The target is a DUF2845 domain-containing protein from Pseudolysobacter antarcticus, possibly a single domain of it.

Target sequence: MFTLSSAALADSIRIGNHLIATGDSAGHVIDLVGKPDRKSHAAKKKGETSGERWEYNRDHKTIVVTIRDGLVTTINQHAN

Starting antibody Fv, numbered sequentially along each chain: VH: QVQLQETGGGLVQPGASMKLSCKASGFSLTDYNIYWVRQRPGQGLEWVAWISHLTGATDYNDKVKGRATITRDTSSNTAYLQMSSLTSEDTAVYYCARRRSNDVYWGQGTTVTVSS VL: DIVLTQTPLTLPVSPGQRATISCRASQSLLEYGYNDLQWYQQKPGQPPKLLVYWATKLESGVPARFSGSGSGTDFTLTIHPVEPEDFATYFCQQDDYNRYTFGGGTKLEIK

This is the structural model for those sequences.
Amino acid sequence: MFTLSSAALADSIRIGNHLIATGDSAGHVIDLVGKPDRKSHAAKKKGETSGERWEYNRDHKTIVVTIRDGLVTTINQHAN
Amino acid sequence: QVQLQETGGGLVQPGASMKLSCKASGFSLTDYNIYWVRQRPGQGLEWVAWISHLTGATDYNDKVKGRATITRDTSSNTAYLQMSSLTSEDTAVYYCARRRSNDVYWGQGTTVTVSS
Amino acid sequence: DIVLTQTPLTLPVSPGQRATISCRASQSLLEYGYNDLQWYQQKPGQPPKLLVYWATKLESGVPARFSGSGSGTDFTLTIHPVEPEDFATYFCQQDDYNRYTFGGGTKLEIK
Repeated sequence: MFTLSSAALADSIRIGNHLIATGDSAGHVIDLVGKPDRKSHAAKKKGETSGERWEYNRDHKTIVVTIRDGLVTTINQHAN
Repeated sequence: QVQLQETGGGLVQPGASMKLSCKASGFSLTDYNIYWVRQRPGQGLEWVAWISHLTGATDYNDKVKGRATITRDTSSNTAYLQMSSLTSEDTAVYYCARRRSNDVYWGQGTTVTVSS
Repeated sequence: DIVLTQTPLTLPVSPGQRATISCRASQSLLEYGYNDLQWYQQKPGQPPKLLVYWATKLESGVPARFSGSGSGTDFTLTIHPVEPEDFATYFCQQDDYNRYTFGGGTKLEIK
């Protein structure tokens, strides 16, 4: 198993005992794993709606979930 | 056990600078965002600054922007708040805090008194 | 920044009675089906203690006599029945992209 020292893109990730996946609603993420540790604005490409980056610091990793139109669009993780 | 210990408070003259320390134990600063929040005597709470555990990105209350700097030293597991050009409006108890989701841990605070 | 206005500033009550504390936000705090509004208790010489998060959810270990309600811009903390240990100052707090603001506080006093 490779451990990446930089961001790694995923379709889903486990935060604690809960699975979070692209396509999940923002409300679902909040219900399962709680308020993000930090929110920031996501980069906006031409034609895209405004987005948010939600950081979750768990198990010495930081998981970044991007929310657009109320849905998870990307998942990245970083080693702390 | 988790502990946040603020030091560096005391009496300072108007126009001087200060540097407050927030020593963390029981967890690593690489895993938690750190916030500084202050409370003036008999007043409410006011957020001052925060620093990201991941990138080191910072943000500040507009009242202190330009004269405040939040930093951290992961090797000593200590966060800092520096402020310059102090006035009586900066007299307060200064708390550091860590947060993960709705789980917030506060230090006991250190008192800064700016008197003419 | 988002302004939080608390009323009343001082609330005299007797033990056993109901206390109701209001917080009004300068703009809606509703995001994705939740309201990012916290309630804290603070006693003299102590740091704040979280009671309620997301307007209505009780923090672990907080007695059931505390409850939060409201949505959008209008929020309420209710204490019923008030116990002697509940005399303290209460603050609401919001989080706008890690920029926190707090209400001015409500001091709950023995009547």

All structures and outcomes here are computed predictions, and none has been measured.

## Variant 1

Is predicted binding better after light-chain p.Asn98Arg, or not? Not. It's far worse. Asn98 in CDR-L3 rests against target Arg38, and the variant has no reliable docking arrangement. Repulsion between the arginines is a plausible cause. The starting antibody remains the working design.

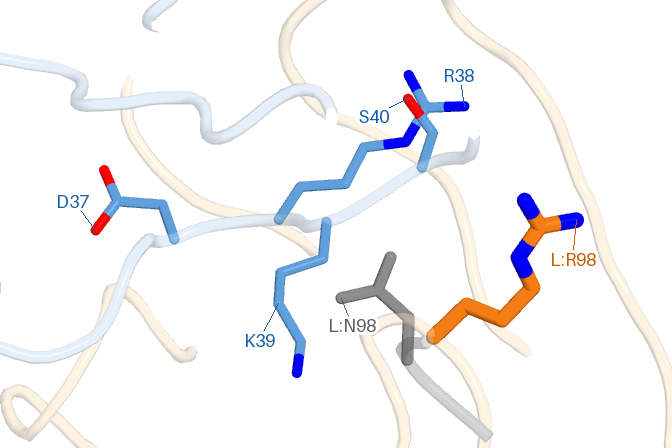
Light-chain p.Asn98Arg overlaid on the earlier pose near target Arg38 and Lys39, with the old side chain gray, the new one orange and target residues blue. Throughout, dashed lines are the polar contacts of just the one model drawn; the text goes by what most predictions agree on, which may be fewer bonds.

## Variant 2

Say we engineer in heavy-chain p.Leu54Phe with light-chain p.Tyr34Trp and p.Asp36Glu. Gain, loss, or no real change in predicted binding? A large loss. Leu54 in CDR-H2 lies against target Thr62 and His78. In CDR-L1, Tyr34 meets target Ile30 and Asp36 forms a salt bridge with target Lys35. Every replacement is bigger, so crowding may contribute, but the new pose is too uncertain to tell. The edits are dropped.

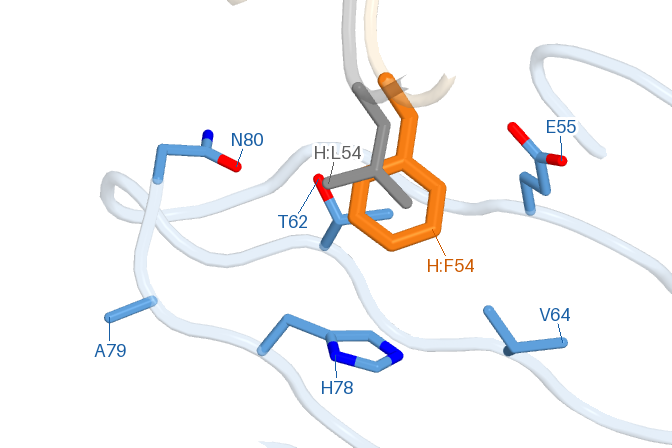
Heavy-chain p.Leu54Phe near target Thr62, His78 and Asn80.

## Variant 3

Is the variant with heavy-chain p.Tyr32Phe, p.His53Phe and p.Thr55Ser a stronger predicted binder? Yes, much stronger. In CDR-H2, His53 gives up contact with target Asn57 and a hydrogen bond to target Thr62. Tyr32 in CDR-H1 and Thr55 in CDR-H2 only graze the target, and none of the replacements holds a lasting contact.

Elsewhere, heavy-chain Leu54 gains target Asn80, heavy-chain Arg99 settles against target Lys35, and light-chain Tyr34 hydrogen-bonds to target Asp31, while heavy-chain Asp31 loses hydrogen bonds. These contacts don't readily explain so large a gain. All three edits enter the working design.

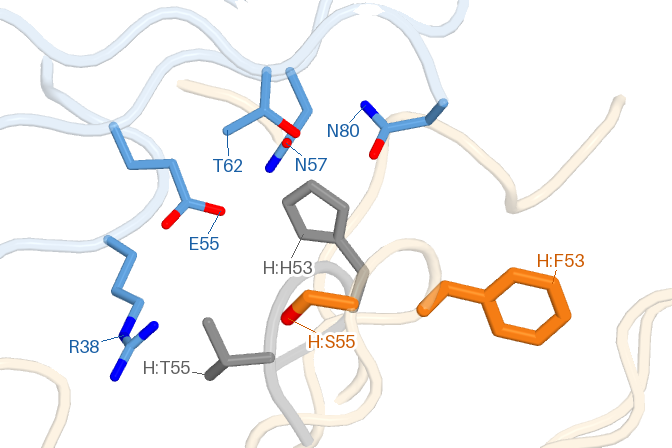
Heavy-chain p.His53Phe and p.Thr55Ser near target Arg38, Asn57 and Thr62.

## Variant 4

Is predicted binding better after heavy-chain p.Asn33Ile, p.Ala57Arg and p.Asn102Ile, or not? Not. It's much worse. Position 33 in CDR-H1 trades a hydrogen bond to the backbone of target Asp37 for contact with target Arg38. Position 102 in CDR-H3 loosens its contact with target Lys35. In CDR-H2, Arg57 puts positive charge beside target Arg38, which alanine only brushes. That repulsion is a suspect, though the edits can't be separated here. None is kept.

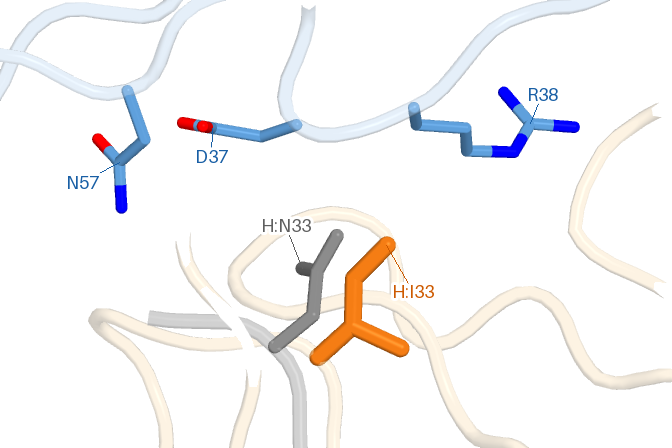
Heavy-chain p.Asn33Ile near target Asp37, Arg38 and Asn57.

## Variant 5

Suppose we introduce heavy-chain p.Ser101Gly and light-chain p.Asn98Gly. Gain, loss, or no real change in predicted binding? A steep loss. Ser101 in CDR-H3 hydrogen-bonds to target Asp37 and the backbone of Lys35. Asn98 touches target Arg38 and bonds to the backbone of Lys39. Glycine removes both polar side chains and may loosen the loops, and no dependable pose emerges. The working design stands.

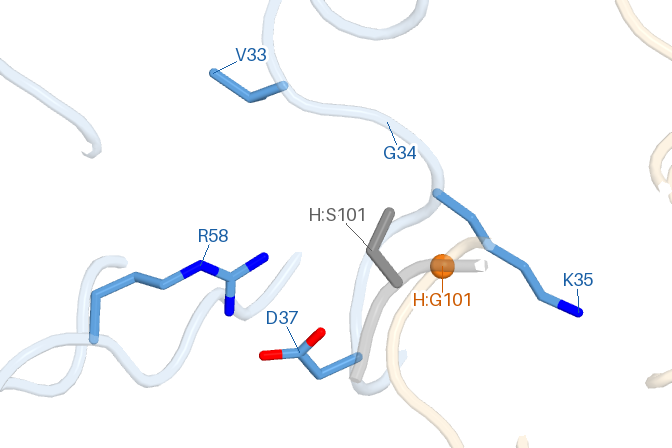
Heavy-chain p.Ser101Gly overlaid on the earlier pose near target Lys35 and Asp37.

## Variant 6

Is the variant with heavy-chain p.Ser52Asn and p.Ala57Asp a stronger predicted binder? Yes, stronger. Both CDR-H2 positions go from glancing contacts to specific ones: Asn52 hydrogen-bonds to target Asn57, and Asp57 forms a salt bridge with target Arg38. Heavy-chain Leu54 also gains target His60 and Lys61. A longer polar side chain and a complementary charge both make chemical sense, though their shares are unknown. The pair joins the working design.

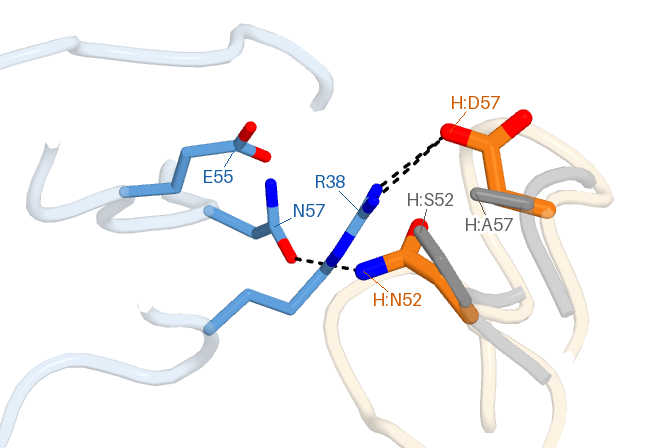
Heavy-chain p.Ala57Asp and p.Ser52Asn near target Arg38, Glu55 and Asn57.

## Variant 7

Is predicted binding better after heavy-chain p.Asn102Phe and light-chain p.Tyr34Ser, or not? Not. It falls sharply. Tyr34 spans Ile30 and Asp31 on a target helix, offering a ring to one and a hydrogen bond to the other. Serine does neither and only skims target Gly70. Phe102 loses asparagine's faint contact with target Gly34 and Lys35, and the antibody shifts position. Losing the tyrosine may remove an anchor. Both edits are discarded.

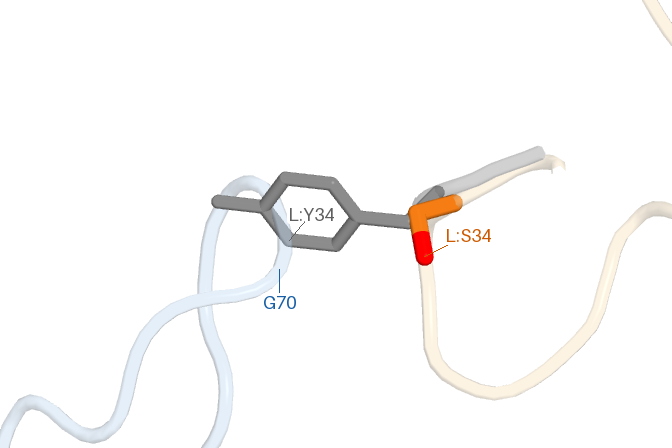
Light-chain p.Tyr34Ser near target Gly70, with the old binder overlaid on the new pose.

## Variant 8

Say we make heavy-chain p.Asn33Lys and p.Ser55Thr. Gain, loss, or no real change in predicted binding? A loss. Lys33 keeps the hydrogen bond to the backbone of target Asp37 and leans against that residue, while position 55 stays marginal. However, heavy-chain Trp50 and Asp57 lose their packing with target Arg38, and heavy-chain Arg99 loses its bond to the Asp37 backbone. A long, positive side chain may unsettle these neighbors. Neither edit is retained.

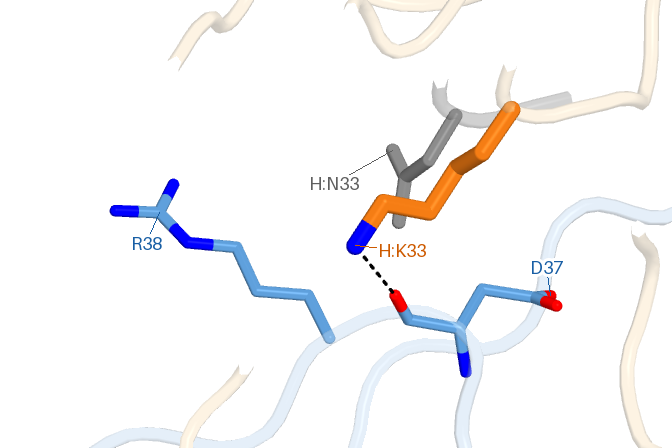
Heavy-chain p.Asn33Lys near target Asp37 and Arg38.

## Variant 9

Is the heavy-chain p.Leu54Tyr variant a stronger predicted binder? No, it's weaker. Leucine nestles among target Asn57, His60, Lys61 and Asn80. Tyrosine adds hydrogen bonds to target Glu55 and Asn57 and reaches Thr62, but leaves His60 and Lys61. Heavy-chain Thr30 and Asp31 also lose contacts along target Arg58 to His60. The new bonds apparently don't repay a poorer fit at this turn, so leucine stays.

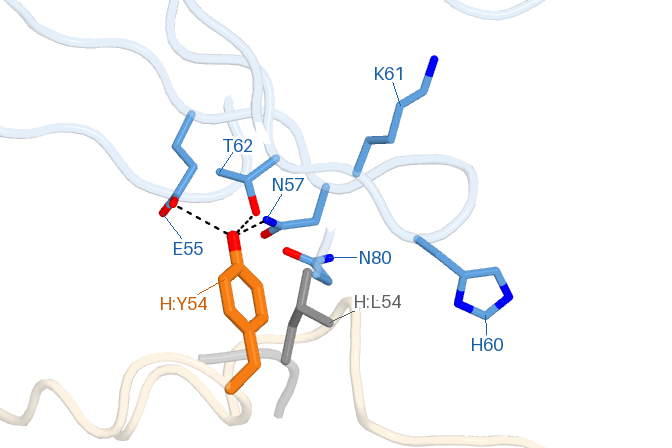
Heavy-chain p.Leu54Tyr near target Glu55, Asn57, His60 and Lys61.

## Variant 10

Is predicted binding better after heavy-chain p.Asp57Arg, or not? Not. It's far worse. The edit replaces the salt-bridge partner of target Arg38 with a like charge, and the complex can no longer be placed with confidence. This lone edit supports the suspicion from variant 4 that positive charge is unwelcome here. Aspartate stays.

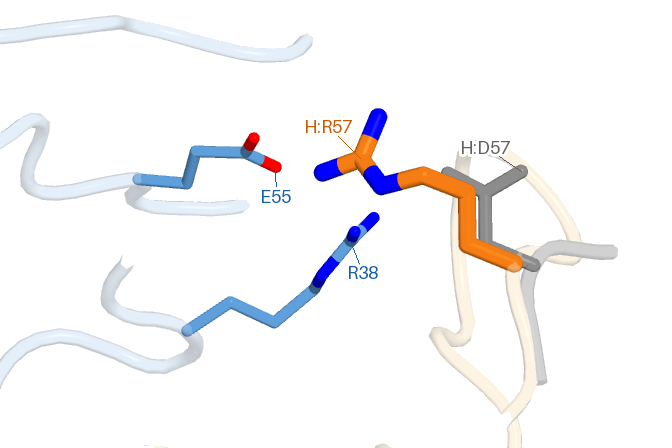
Heavy-chain p.Asp57Arg overlaid on the earlier pose near target Arg38 and Glu55.

## Variant 11

Suppose we engineer in heavy-chain p.Thr30Gly, p.Trp50Arg and p.Asn52Gln. Gain, loss, or no real change in predicted binding? A large loss. Thr30 in CDR-H1 touches target His60, Trp50 in CDR-H2 lies against target Arg38, and Asn52 bonds to target Asn57. The variant's pose is unresolved. Swapping an aromatic partner of Arg38 for another positive charge looks costly, but the other edits may contribute. The working design is unchanged.

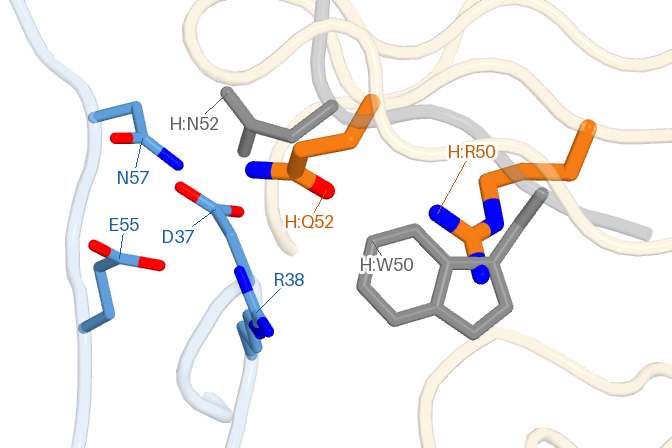
Heavy-chain p.Asn52Gln and p.Trp50Arg near target Arg38 and Asn57.

## Variant 12

Is the variant with heavy-chain p.Arg100Glu and p.Asn102Gln plus light-chain p.Tyr32Arg a stronger predicted binder? No, it's much weaker. Arg100 in CDR-H3 lies against target Arg58 despite their like charges, whereas glutamate hardly reaches it. Gln102 makes closer contact with target Lys35. In CDR-L1, Tyr32 leaves a largely nonpolar patch of target Ala26, Trp54, Ile67 and Gly70, and its replacement forms a salt bridge with target Glu52. Better charge pairing apparently can't make up for the lost packing. The edits are dropped.

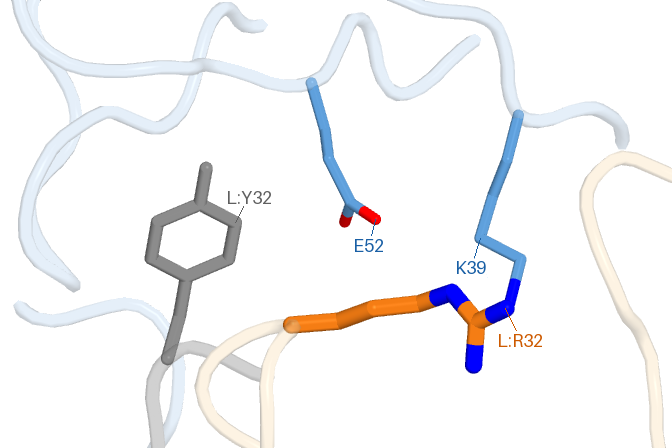
Light-chain p.Tyr32Arg near target Lys39 and Glu52, with the old binder overlaid on the new pose.

## Variant 13

Is predicted binding better after heavy-chain p.Asn52Leu, p.Arg100Met and p.Asn102Lys, or not? Not. It drops steeply. Leucine can't reproduce the side-chain hydrogen bond to target Asn57, methionine replaces the arginine beside target Arg58, and lysine brings positive charge to a position near target Lys35. Without a trustworthy pose, the cause stays open. None carries forward.

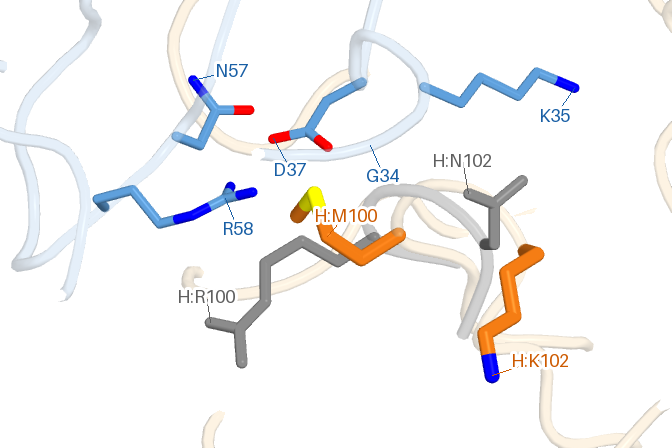
Heavy-chain p.Arg100Met and p.Asn102Lys overlaid on the earlier pose near target Lys35 and Arg58.

## Variant 14

Say we introduce heavy-chain p.Asn33Ile alone. Gain, loss, or no real change in predicted binding? A gain. Isoleucine gives up the hydrogen bond to the backbone of target Asp37 and fits against both Asp37 and Arg38. Heavy-chain Asp31 regains a hydrogen bond to target His60. Compact nonpolar packing seems to suit this spot better than asparagine or lysine. The loss in variant 4 therefore probably reflects the accompanying edits or the earlier background. Ile33 enters the working design.

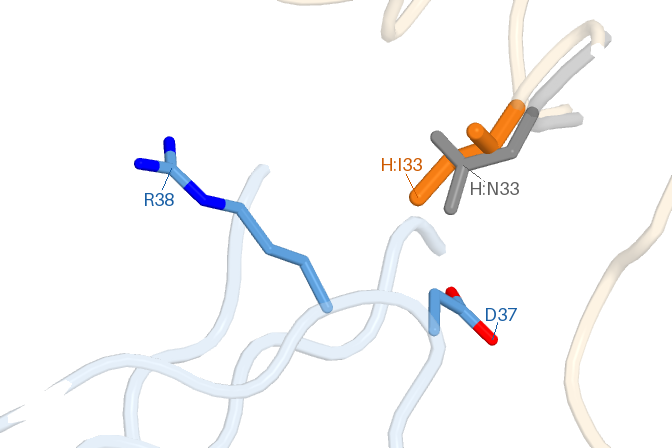
Heavy-chain p.Asn33Ile near target Asp37 and Arg38.

## Variant 15

Is the variant with heavy-chain p.Leu54Thr and light-chain p.Glu31Arg a stronger predicted binder? No, it's weaker. The shorter threonine keeps target Asn57 and Asn80 but loses His60 and Lys61. Glu31 in CDR-L1 forms a salt bridge with target Lys39, and arginine turns that attraction into repulsion, although it removes a like-charge pairing with target Glu52. Either edit could account for the decline, and neither is kept.

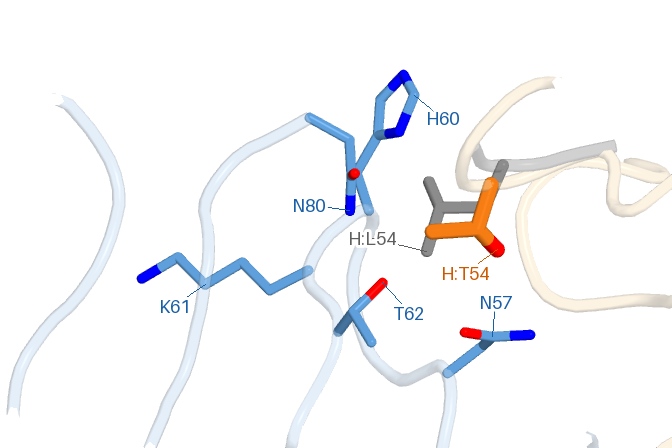
Heavy-chain p.Leu54Thr near target Asn57, His60, Lys61 and Asn80.

## Variant 16

Is predicted binding better after heavy-chain p.Ser101Gln and light-chain p.Asp36Tyr, or not? Not. It's much worse. Both positions engage target Lys35, Ser101 through a hydrogen bond to its backbone and Asp36 through a salt bridge. The replacements add bulk and remove a negative charge, which may explain why no convincing pose is found. The working design stands.

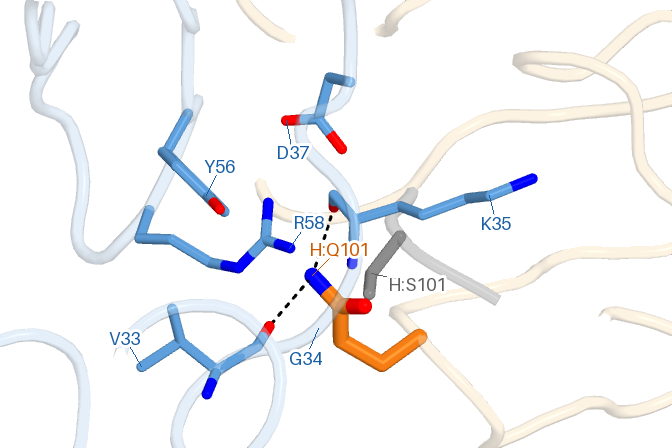
Heavy-chain p.Ser101Gln near target Gly34, Lys35 and Asp37.

## Variant 17

Suppose we make heavy-chain p.Leu54Arg and p.Asn102Ile. Gain, loss, or no real change in predicted binding? A loss. Arg54 keeps leucine's partners and adds a hydrogen bond to the backbone of target His60, while Ile102 touches target Lys35 as asparagine does. Heavy-chain Asp31, however, loses contact with target Arg58 and its bonds to the backbone of Asp59 and His60. As with tyrosine, a larger residue at 54 may disturb CDR-H1, though Ile102 could share the blame. Both edits are dropped.

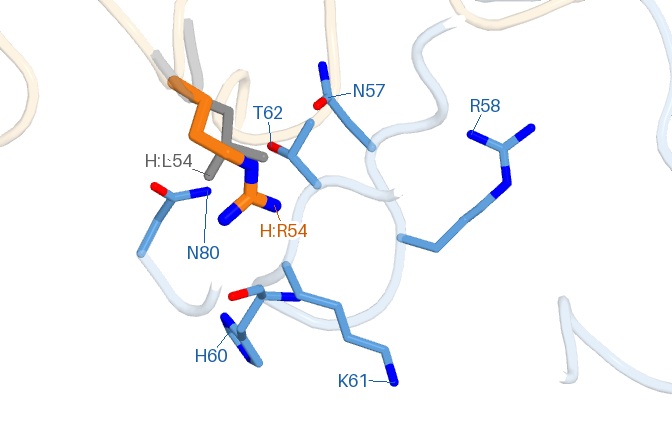
Heavy-chain p.Leu54Arg near target Asn57, His60, Lys61 and Asn80.

## What the predictions favor

The best design overall is variant 14, which carries heavy-chain p.Tyr32Phe, p.Asn33Ile, p.Ser52Asn, p.His53Phe, p.Thr55Ser and p.Ala57Asp with the original light chain. It is predicted to bind far better than the starting antibody, with a confidently modelled interface.

Final sequence: VH: QVQLQETGGGLVQPGASMKLSCKASGFSLTDFIIYWVRQRPGQGLEWVAWINFLSGDTDYNDKVKGRATITRDTSSNTAYLQMSSLTSEDTAVYYCARRRSNDVYWGQGTTVTVSS VL: DIVLTQTPLTLPVSPGQRATISCRASQSLLEYGYNDLQWYQQKPGQPPKLLVYWATKLESGVPARFSGSGSGTDFTLTIHPVEPEDFATYFCQQDDYNRYTFGGGTKLEIK

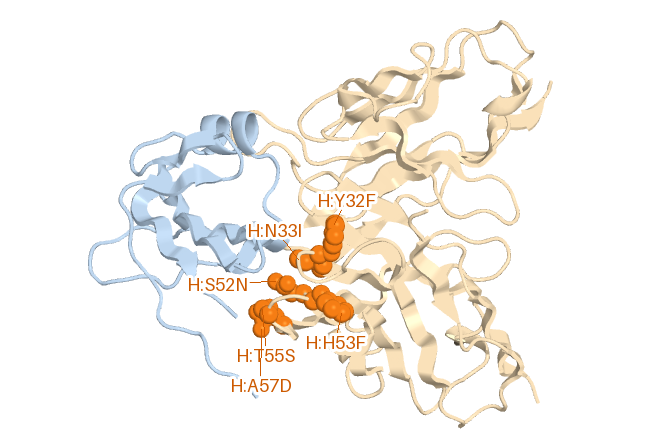
The final complex, with the target pale blue, the binder pale orange and side chains that differ from the start as orange spheres.

The predictions favor a binder that surrounds the target's Lys35 to Lys39 stretch. Acidic side chains meet its positive charges: light-chain Asp36 and Asp95 at Lys35, heavy-chain Asp57 at Arg38, and light-chain Glu31 at Lys39. Heavy-chain Trp50 and Ile33 provide aromatic and compact nonpolar packing around Arg38, while heavy-chain Arg99 and Ser101 and light-chain Asn98 hydrogen-bond to the target's backbone.

On one flank, light-chain Tyr32 and Tyr34 lay aromatic rings against the surface around target Ala26, Ile30 and Trp54. On the other, target Asn57 to Lys61 takes short polar side chains at heavy-chain 31 and 52, and leucine at 54, where no replacement tried comes out ahead. The favored design also has phenylalanine at heavy-chain 32 and 53 and serine at 55, a group whose benefit remains unexplained.

The predictions disfavor new positive charge near target Arg38, most clearly at heavy-chain 57 and light-chain 98. From combined edits, they also suggest avoiding added bulk at the small residues that bond to target Lys35, and keeping the light-chain tyrosines. A new hydrogen bond or salt bridge does not ensure a predicted gain when neighboring contacts are lost.